# Nanobody variants against a bacterial toxin

The site on this bacterial toxin poses a mixed chemical problem. Its helices carry many acidic side chains alongside aromatic and aliphatic ones, with strand and loop residues completing the surface. A nanobody has to cover the nonpolar groups without stranding the nearby charges away from water or a partner. All structures and binding effects described here come from computation, and none has been measured.

Target sequence: MQSMWSSVPSNTYTLAPLAEIDLEEIWFYTFQTWSFAQADNYFRDLLATFEALGAGDRTGRDVDVRPGYLKCPVGSHMVYFRERKDCIEIIRVLHQWQDISQNL

Starting nanobody sequence: QVQLVESGGALVQPGGSLRLSCAASGFTFEYSSMRWYRQAPGKEREWVAGILFLGLDTKYEDSVKGRFTISRDDARNTVYLQMNSLKPEDTAVYYCAKLARNSDGSPEAYWGQGTQVTVSS

Structure prediction before any mutation:
Amino acid sequence: MQSMWSSVPSNTYTLAPLAEIDLEEIWFYTFQTWSFAQADNYFRDLLATFEALGAGDRTGRDVDVRPGYLKCPVGSHMVYFRERKDCIEIIRVLHQWQDISQNL
Amino acid sequence: QVQLVESGGALVQPGGSLRLSCAASGFTFEYSSMRWYRQAPGKEREWVAGILFLGLDTKYEDSVKGRFTISRDDARNTVYLQMNSLKPEDTAVYYCAKLARNSDGSPEAYWGQGTQVTVSS
Repeated sequence: MQSMWSSVPSNTYTLAPLAEIDLEEIWFYTFQTWSFAQADNYFRDLLATFEALGAGDRTGRDVDVRPGYLKCPVGSHMVYFRERKDCIEIIRVLHQWQDISQNL
Repeated sequence: QVQLVESGGALVQPGGSLRLSCAASGFTFEYSSMRWYRQAPGKEREWVAGILFLGLDTKYEDSVKGRFTISRDDARNTVYLQMNSLKPEDTAVYYCAKLARNSDGSPEAYWGQGTQVTVSS
């Protein structure tokens, strides 16, 4: 077995239920406010950030009020996540002005 | 109103294949993410796979990755789960789900009635 190269790669990230809903709402809001192209572009930036965080190409900062949680800004939003053995789990994607004590 | 109807469950031998379908109505399907869950007797319902709105990404629980494939046909308002190399531990009732937010901000799922998959010799 080649321990460094797996024939079945694991997910780089997964989405918690609320993160999935957060993403749907963000996409729809951006689409309604600006355009399909802007919603698509912004969403691609979010997905690329998730991939980079999971691959270790970007790092998050600790969330003071939630030990074990990390955060990383993307545009007007903050991505909240936690690390797993082989991947990360995206917990929430919240607007940067939202109260994380009540939303996280 | 949201309606989800699963189909395609059957009794199969280990190593066999099945394709499950979930017909959806009552919402704008192409802009909704969809998930498959399963529940074995006496166990909690567990996530199996998910597909984002517009088909933008797919993810799988580790035990099914490489064997199961989630897909969607937005023209037919249908999500699919292709299951290959089935094992006895895949025996469960399979549910498709659409997630939503309750008025208190907590997550909620709309479920179908489920379809039974049994893998046994």

Residues are numbered sequentially along each chain, not by an antibody scheme. Each variant is made from, and compared with, the working design, meaning the best design up to that point.

1. R101L, in CDR3, is predicted to diminish binding sharply. The binder's Arg101 lies against target Ile21 and forms salt bridges with Asp22 and Glu25, although the target's Arg92 is close by. With leucine, the nanobody cannot be placed with confidence. Leucine is nonpolar but has no charge, which suggests that pairing with the two acids outweighs any repulsion from Arg92.

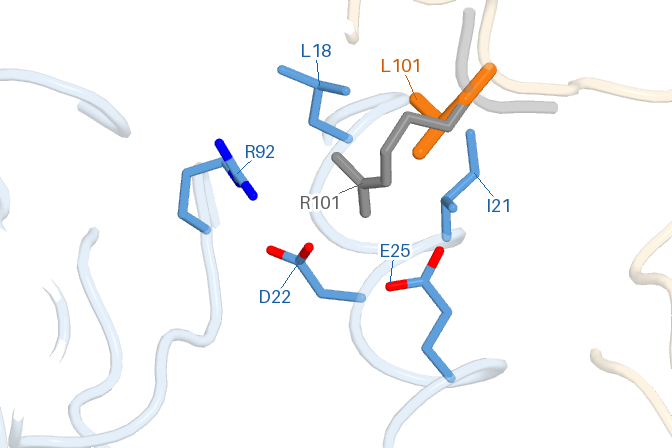
R101L beside target Ile21, Asp22, Glu25 and Arg92, with the old side chain in gray, the new one in orange and target residues in blue. Each close-up shows one of several predicted models, with close polar atoms joined by dashes; the description keeps to bonds found in a majority of the models.

2. The CDR2 variant D57Y is expected to be a much weaker binder. Asp57 hydrogen-bonds to target Tyr13 and sits near the like-charged Glu51. Tyrosine bonds to the Tyr13 backbone and rests on Tyr13 and Leu15, but the binder's Ser33, Lys59 and Lys65 each lose a packing contact. The ring may fit only by displacing other parts of the interface.

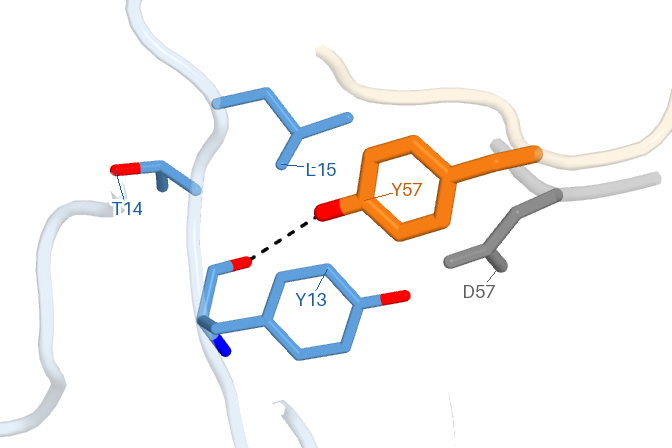
D57Y with target Tyr13, Thr14 and Leu15.

3. With R35I in CDR1, binding is predicted to diminish greatly. Arg35 both hydrogen-bonds to the backbone of target Leu15 and forms a salt bridge with Glu20. An isoleucine side chain can do neither, which probably explains why the variant has no reliable modelled complex.

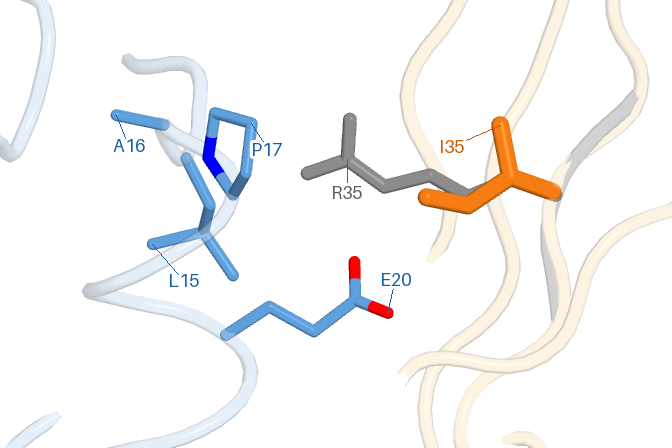
R35I laid onto the earlier design's pose, near target Leu15, Ala16, Pro17 and Glu20.

4. S106T, in CDR3, is predicted to leave binding about the same. Serine and threonine both only graze target Leu18, so the added methyl group has little to act on. Elsewhere, binder Asp62 comes near target Asp86 at no evident cost. The working design keeps serine.

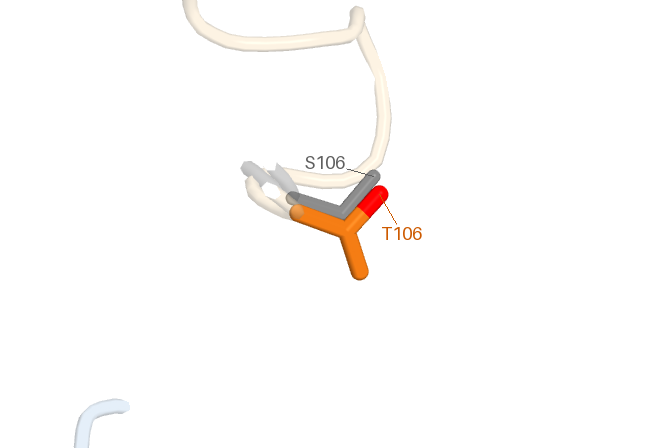
S106T, with no target residue close enough to be drawn.

5. Y31P in CDR1 is expected to give a weaker binder. Tyr31 rests against target Trp27. Proline touches both Trp27 and Phe28, but binder Leu52 loses its contact with target Leu15. Proline restricts the backbone and lacks an amide hydrogen, so the cost may lie in the shape of the loop.

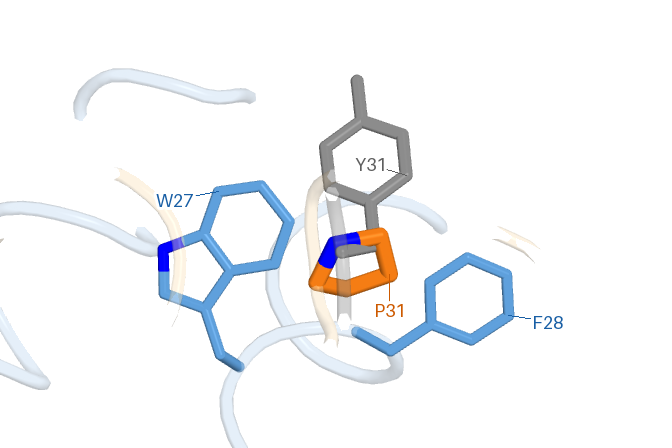
Y31P with target Trp27 and Phe28.

6. The CDR2 mutation L52W is predicted to diminish binding severely. Leu52 nestles against target Leu15 and Phe43, whereas the tryptophan variant finds no convincing placement. Both side chains are hydrophobic, so the likely problem is an indole too large for the space.

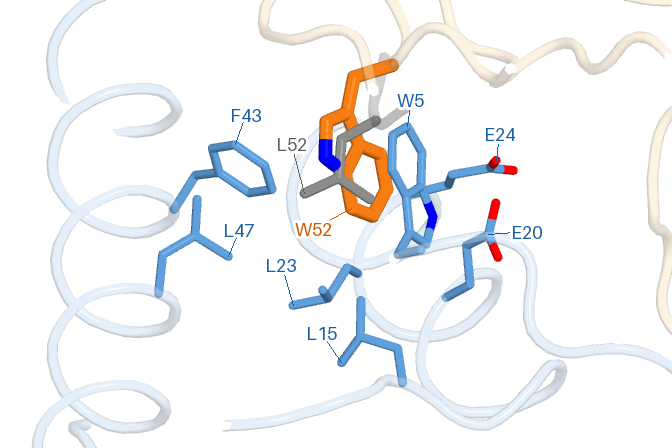
L52W among target residues including Leu15, Glu20, Leu23, Phe43 and Leu47.

7. A weaker binder is expected from S106M in CDR3. Methionine, like serine, makes only marginal contact with target Leu18, and the contacts do not explain the decline. The starting sequence remains the working design.

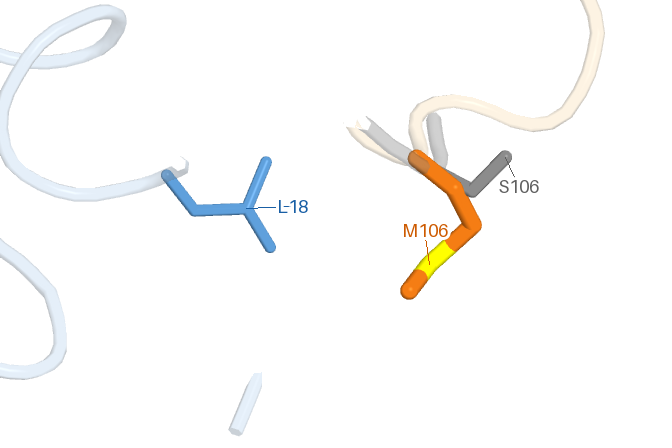
S106M beside target Leu18.

8. F53V, in CDR2, is predicted to boost binding. Phe53 contacts target Leu23, Glu24, Trp27 and Phe43, and valine keeps only the two aromatic partners. Target Glu24 exchanges a hydrogen bond from binder Ser33 for one from Ser32 and a salt bridge with Lys98, while binder Leu54 reaches target Phe36. A smaller side chain may let the surrounding loops settle better. F53V joins the working design.

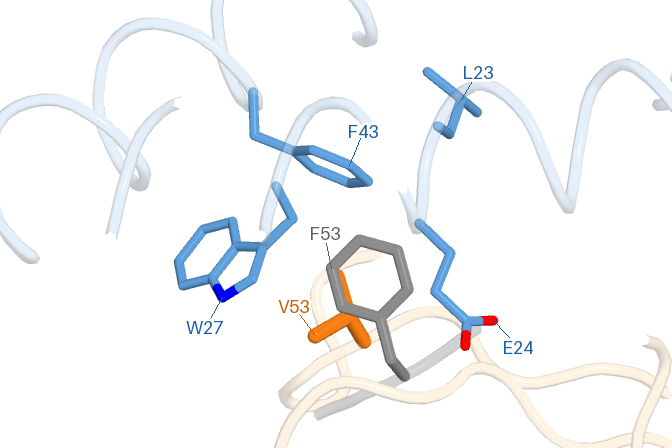
F53V with target Leu23, Glu24, Trp27 and Phe43.

9. The L56Y variant, also in CDR2, is expected to be a stronger binder. Leu56 touches only target Phe43. Tyrosine spreads across Trp27, Asp40, Phe43, Arg44 and Leu47, and hydrogen-bonds to Trp27 and Asp40. A ring tipped with a hydroxyl seems well matched to this partly polar patch. Binder Ser33 gains packing against target Glu24, although the recent contacts from binder Ser32 and Leu54 disappear. L56Y is carried forward alongside F53V.

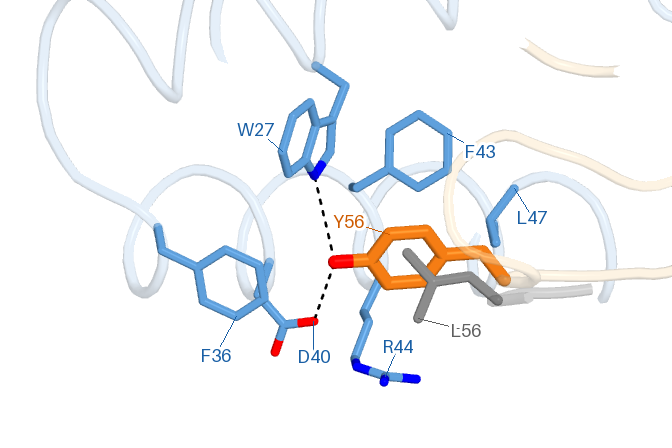
L56Y with target Trp27, Phe36, Asp40, Phe43, Arg44 and Leu47.

10. Made on this updated working design, D57Y is predicted to diminish binding. The aspartate's hydrogen bond to target Tyr13 gives way to simple packing. Binder Tyr56 loses its hydrogen bond to target Trp27, and binder Tyr31 and Leu52 lose contact with Trp27 and Leu47, respectively. As before, bulk at position 57 appears to disturb contacts elsewhere.

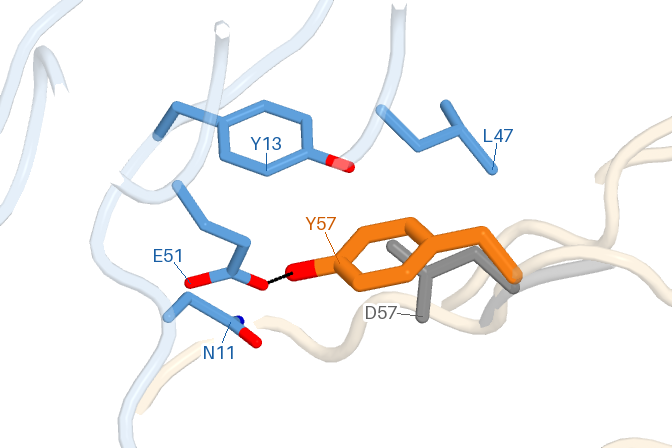
D57Y with target Asn11, Tyr13, Leu47 and Glu51.

11. K59L in CDR2 is expected to make a far weaker binder. Lys59 runs along target Asn11 and Tyr13 and forms a salt bridge with Glu51. The leucine variant yields no trustworthy pose. Lysine probably suits this spot because it offers both a hydrocarbon stretch for packing and a charged tip.

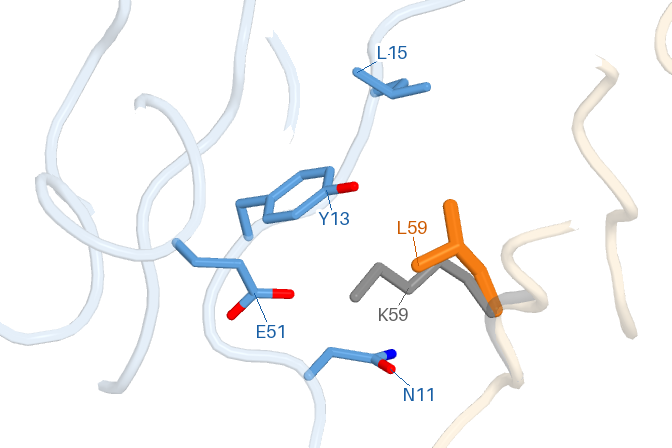
K59L laid onto the earlier design's pose, near target Asn11, Tyr13, Leu15 and Glu51.

12. Predicted binding is essentially unchanged by D57S in CDR2. Serine gives up the hydrogen bond to target Tyr13 and merely brushes Tyr13 and Leu47, but it also removes a negative charge near Glu51. These effects may cancel, or both may be small. Asp57 stays.

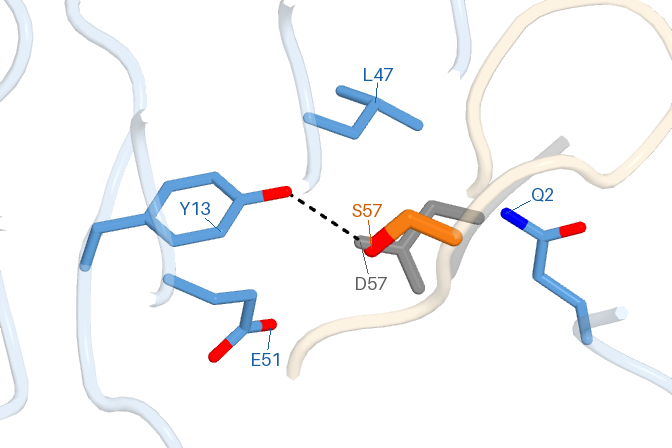
D57S with target Gln2, Tyr13, Leu47 and Glu51.

13. Y31P, now alongside Val53 and Tyr56, is predicted to diminish binding greatly. In this working design, Tyr31 of CDR1 lies against both target Trp27 and Phe28, and with proline no dependable complex emerges. The penalty exceeds that in variant 5, perhaps because the ring now covers more of the aromatic patch.

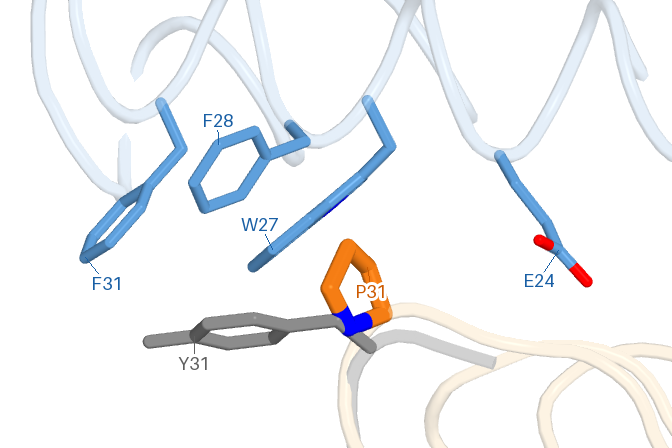
Y31P laid onto the earlier design's pose, near target Glu24, Trp27, Phe28 and Phe31.

14. The CDR2 mutation V53L is predicted to boost binding. Leucine keeps valine's contacts with target Trp27 and Phe43 and also reaches Glu24. Binder Ser33 trades packing against Glu24 for a hydrogen bond, while binder Lys98 loses its salt bridge to that residue. Leucine plausibly fills more space than valine without the bulk of phenylalanine. The working design now carries Leu53 and Tyr56.

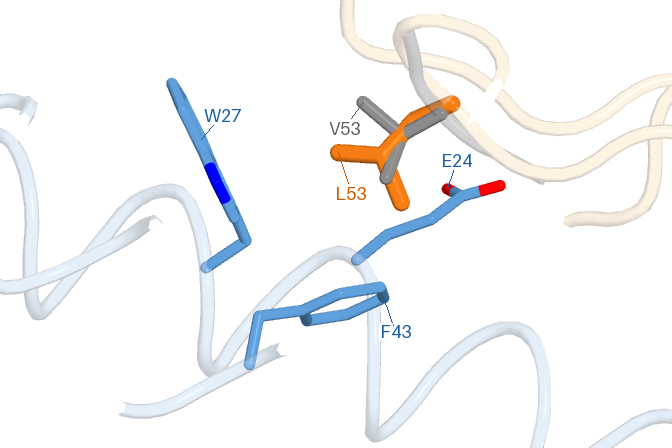
V53L with target Glu24, Trp27 and Phe43.

15. L53P at the same position is expected to produce a weaker binder. Proline gives up leucine's packing against target Trp27 and Phe43 and scarcely reaches Glu24. That acid regains binder Lys98 but loses a hydrogen bond from Ser33. Reduced hydrophobic contact is the likely cause, possibly together with backbone strain.

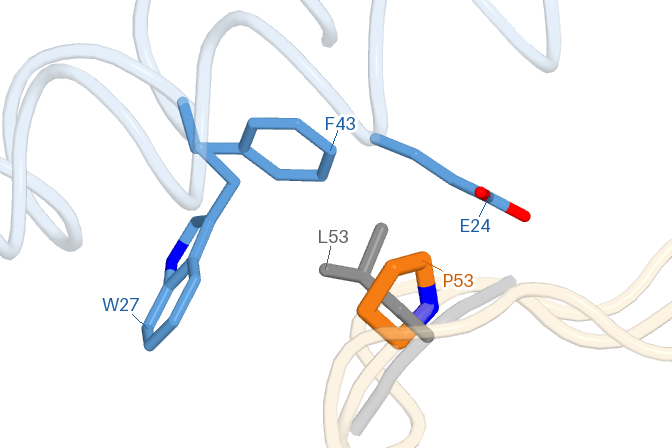
L53P with target Glu24, Trp27 and Phe43.

16. Y56K, in CDR2, is predicted to diminish binding steeply. Lysine forms a salt bridge with target Asp40 and still touches Phe43, but it loses tyrosine's hydrogen bond to Trp27 and most of its packing. Added contacts from binder Leu54 to target Phe36 and binder Lys98 to target Glu24 do not compensate. Broad coverage seems to matter more here than charge pairing.

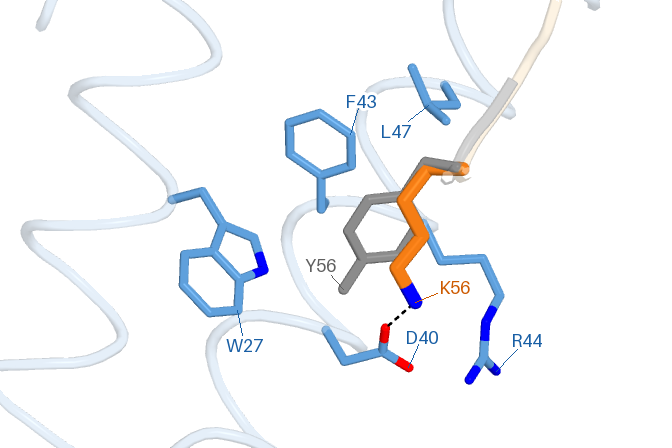
Y56K with target Trp27, Asp40, Phe43, Arg44 and Leu47.

The best design overall is variant 14, which differs from the start by F53L and L56Y. It is expected to be a much stronger binder than the starting nanobody, and its interface is modelled with confidence.

Final sequence: QVQLVESGGALVQPGGSLRLSCAASGFTFEYSSMRWYRQAPGKEREWVAGILLLGYDTKYEDSVKGRFTISRDDARNTVYLQMNSLKPEDTAVYYCAKLARNSDGSPEAYWGQGTQVTVSS

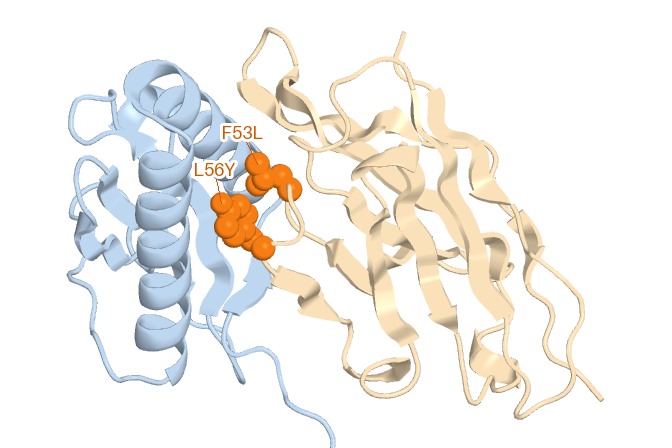
The whole final complex, with the target in pale blue, the binder in pale orange and the side chains that differ from the start as orange spheres.

For this target, the predictions favor a closely fitted hydrophobic center supported by positive charges. The target's Trp27 and Phe43 are best served by leucine at binder position 53 and by tyrosine at 56, which also hydrogen-bonds to target Asp40. Binder Leu52 and Tyr31 extend this cover to target Leu15 and Phe28. Among the charged positions, binder Arg35 pairs with target Glu20, Lys59 with Glu51, and Arg101 with Asp22 and Glu25.

The predictions disfavor aliphatic replacements for those three basic residues, large rings at binder positions 52, 53 and 57, proline at 31 or 53, and lysine at 56. Positions 57 and 106 appear to contribute little but do best with small side chains: aspartate or serine at 57, and serine or threonine rather than methionine at 106.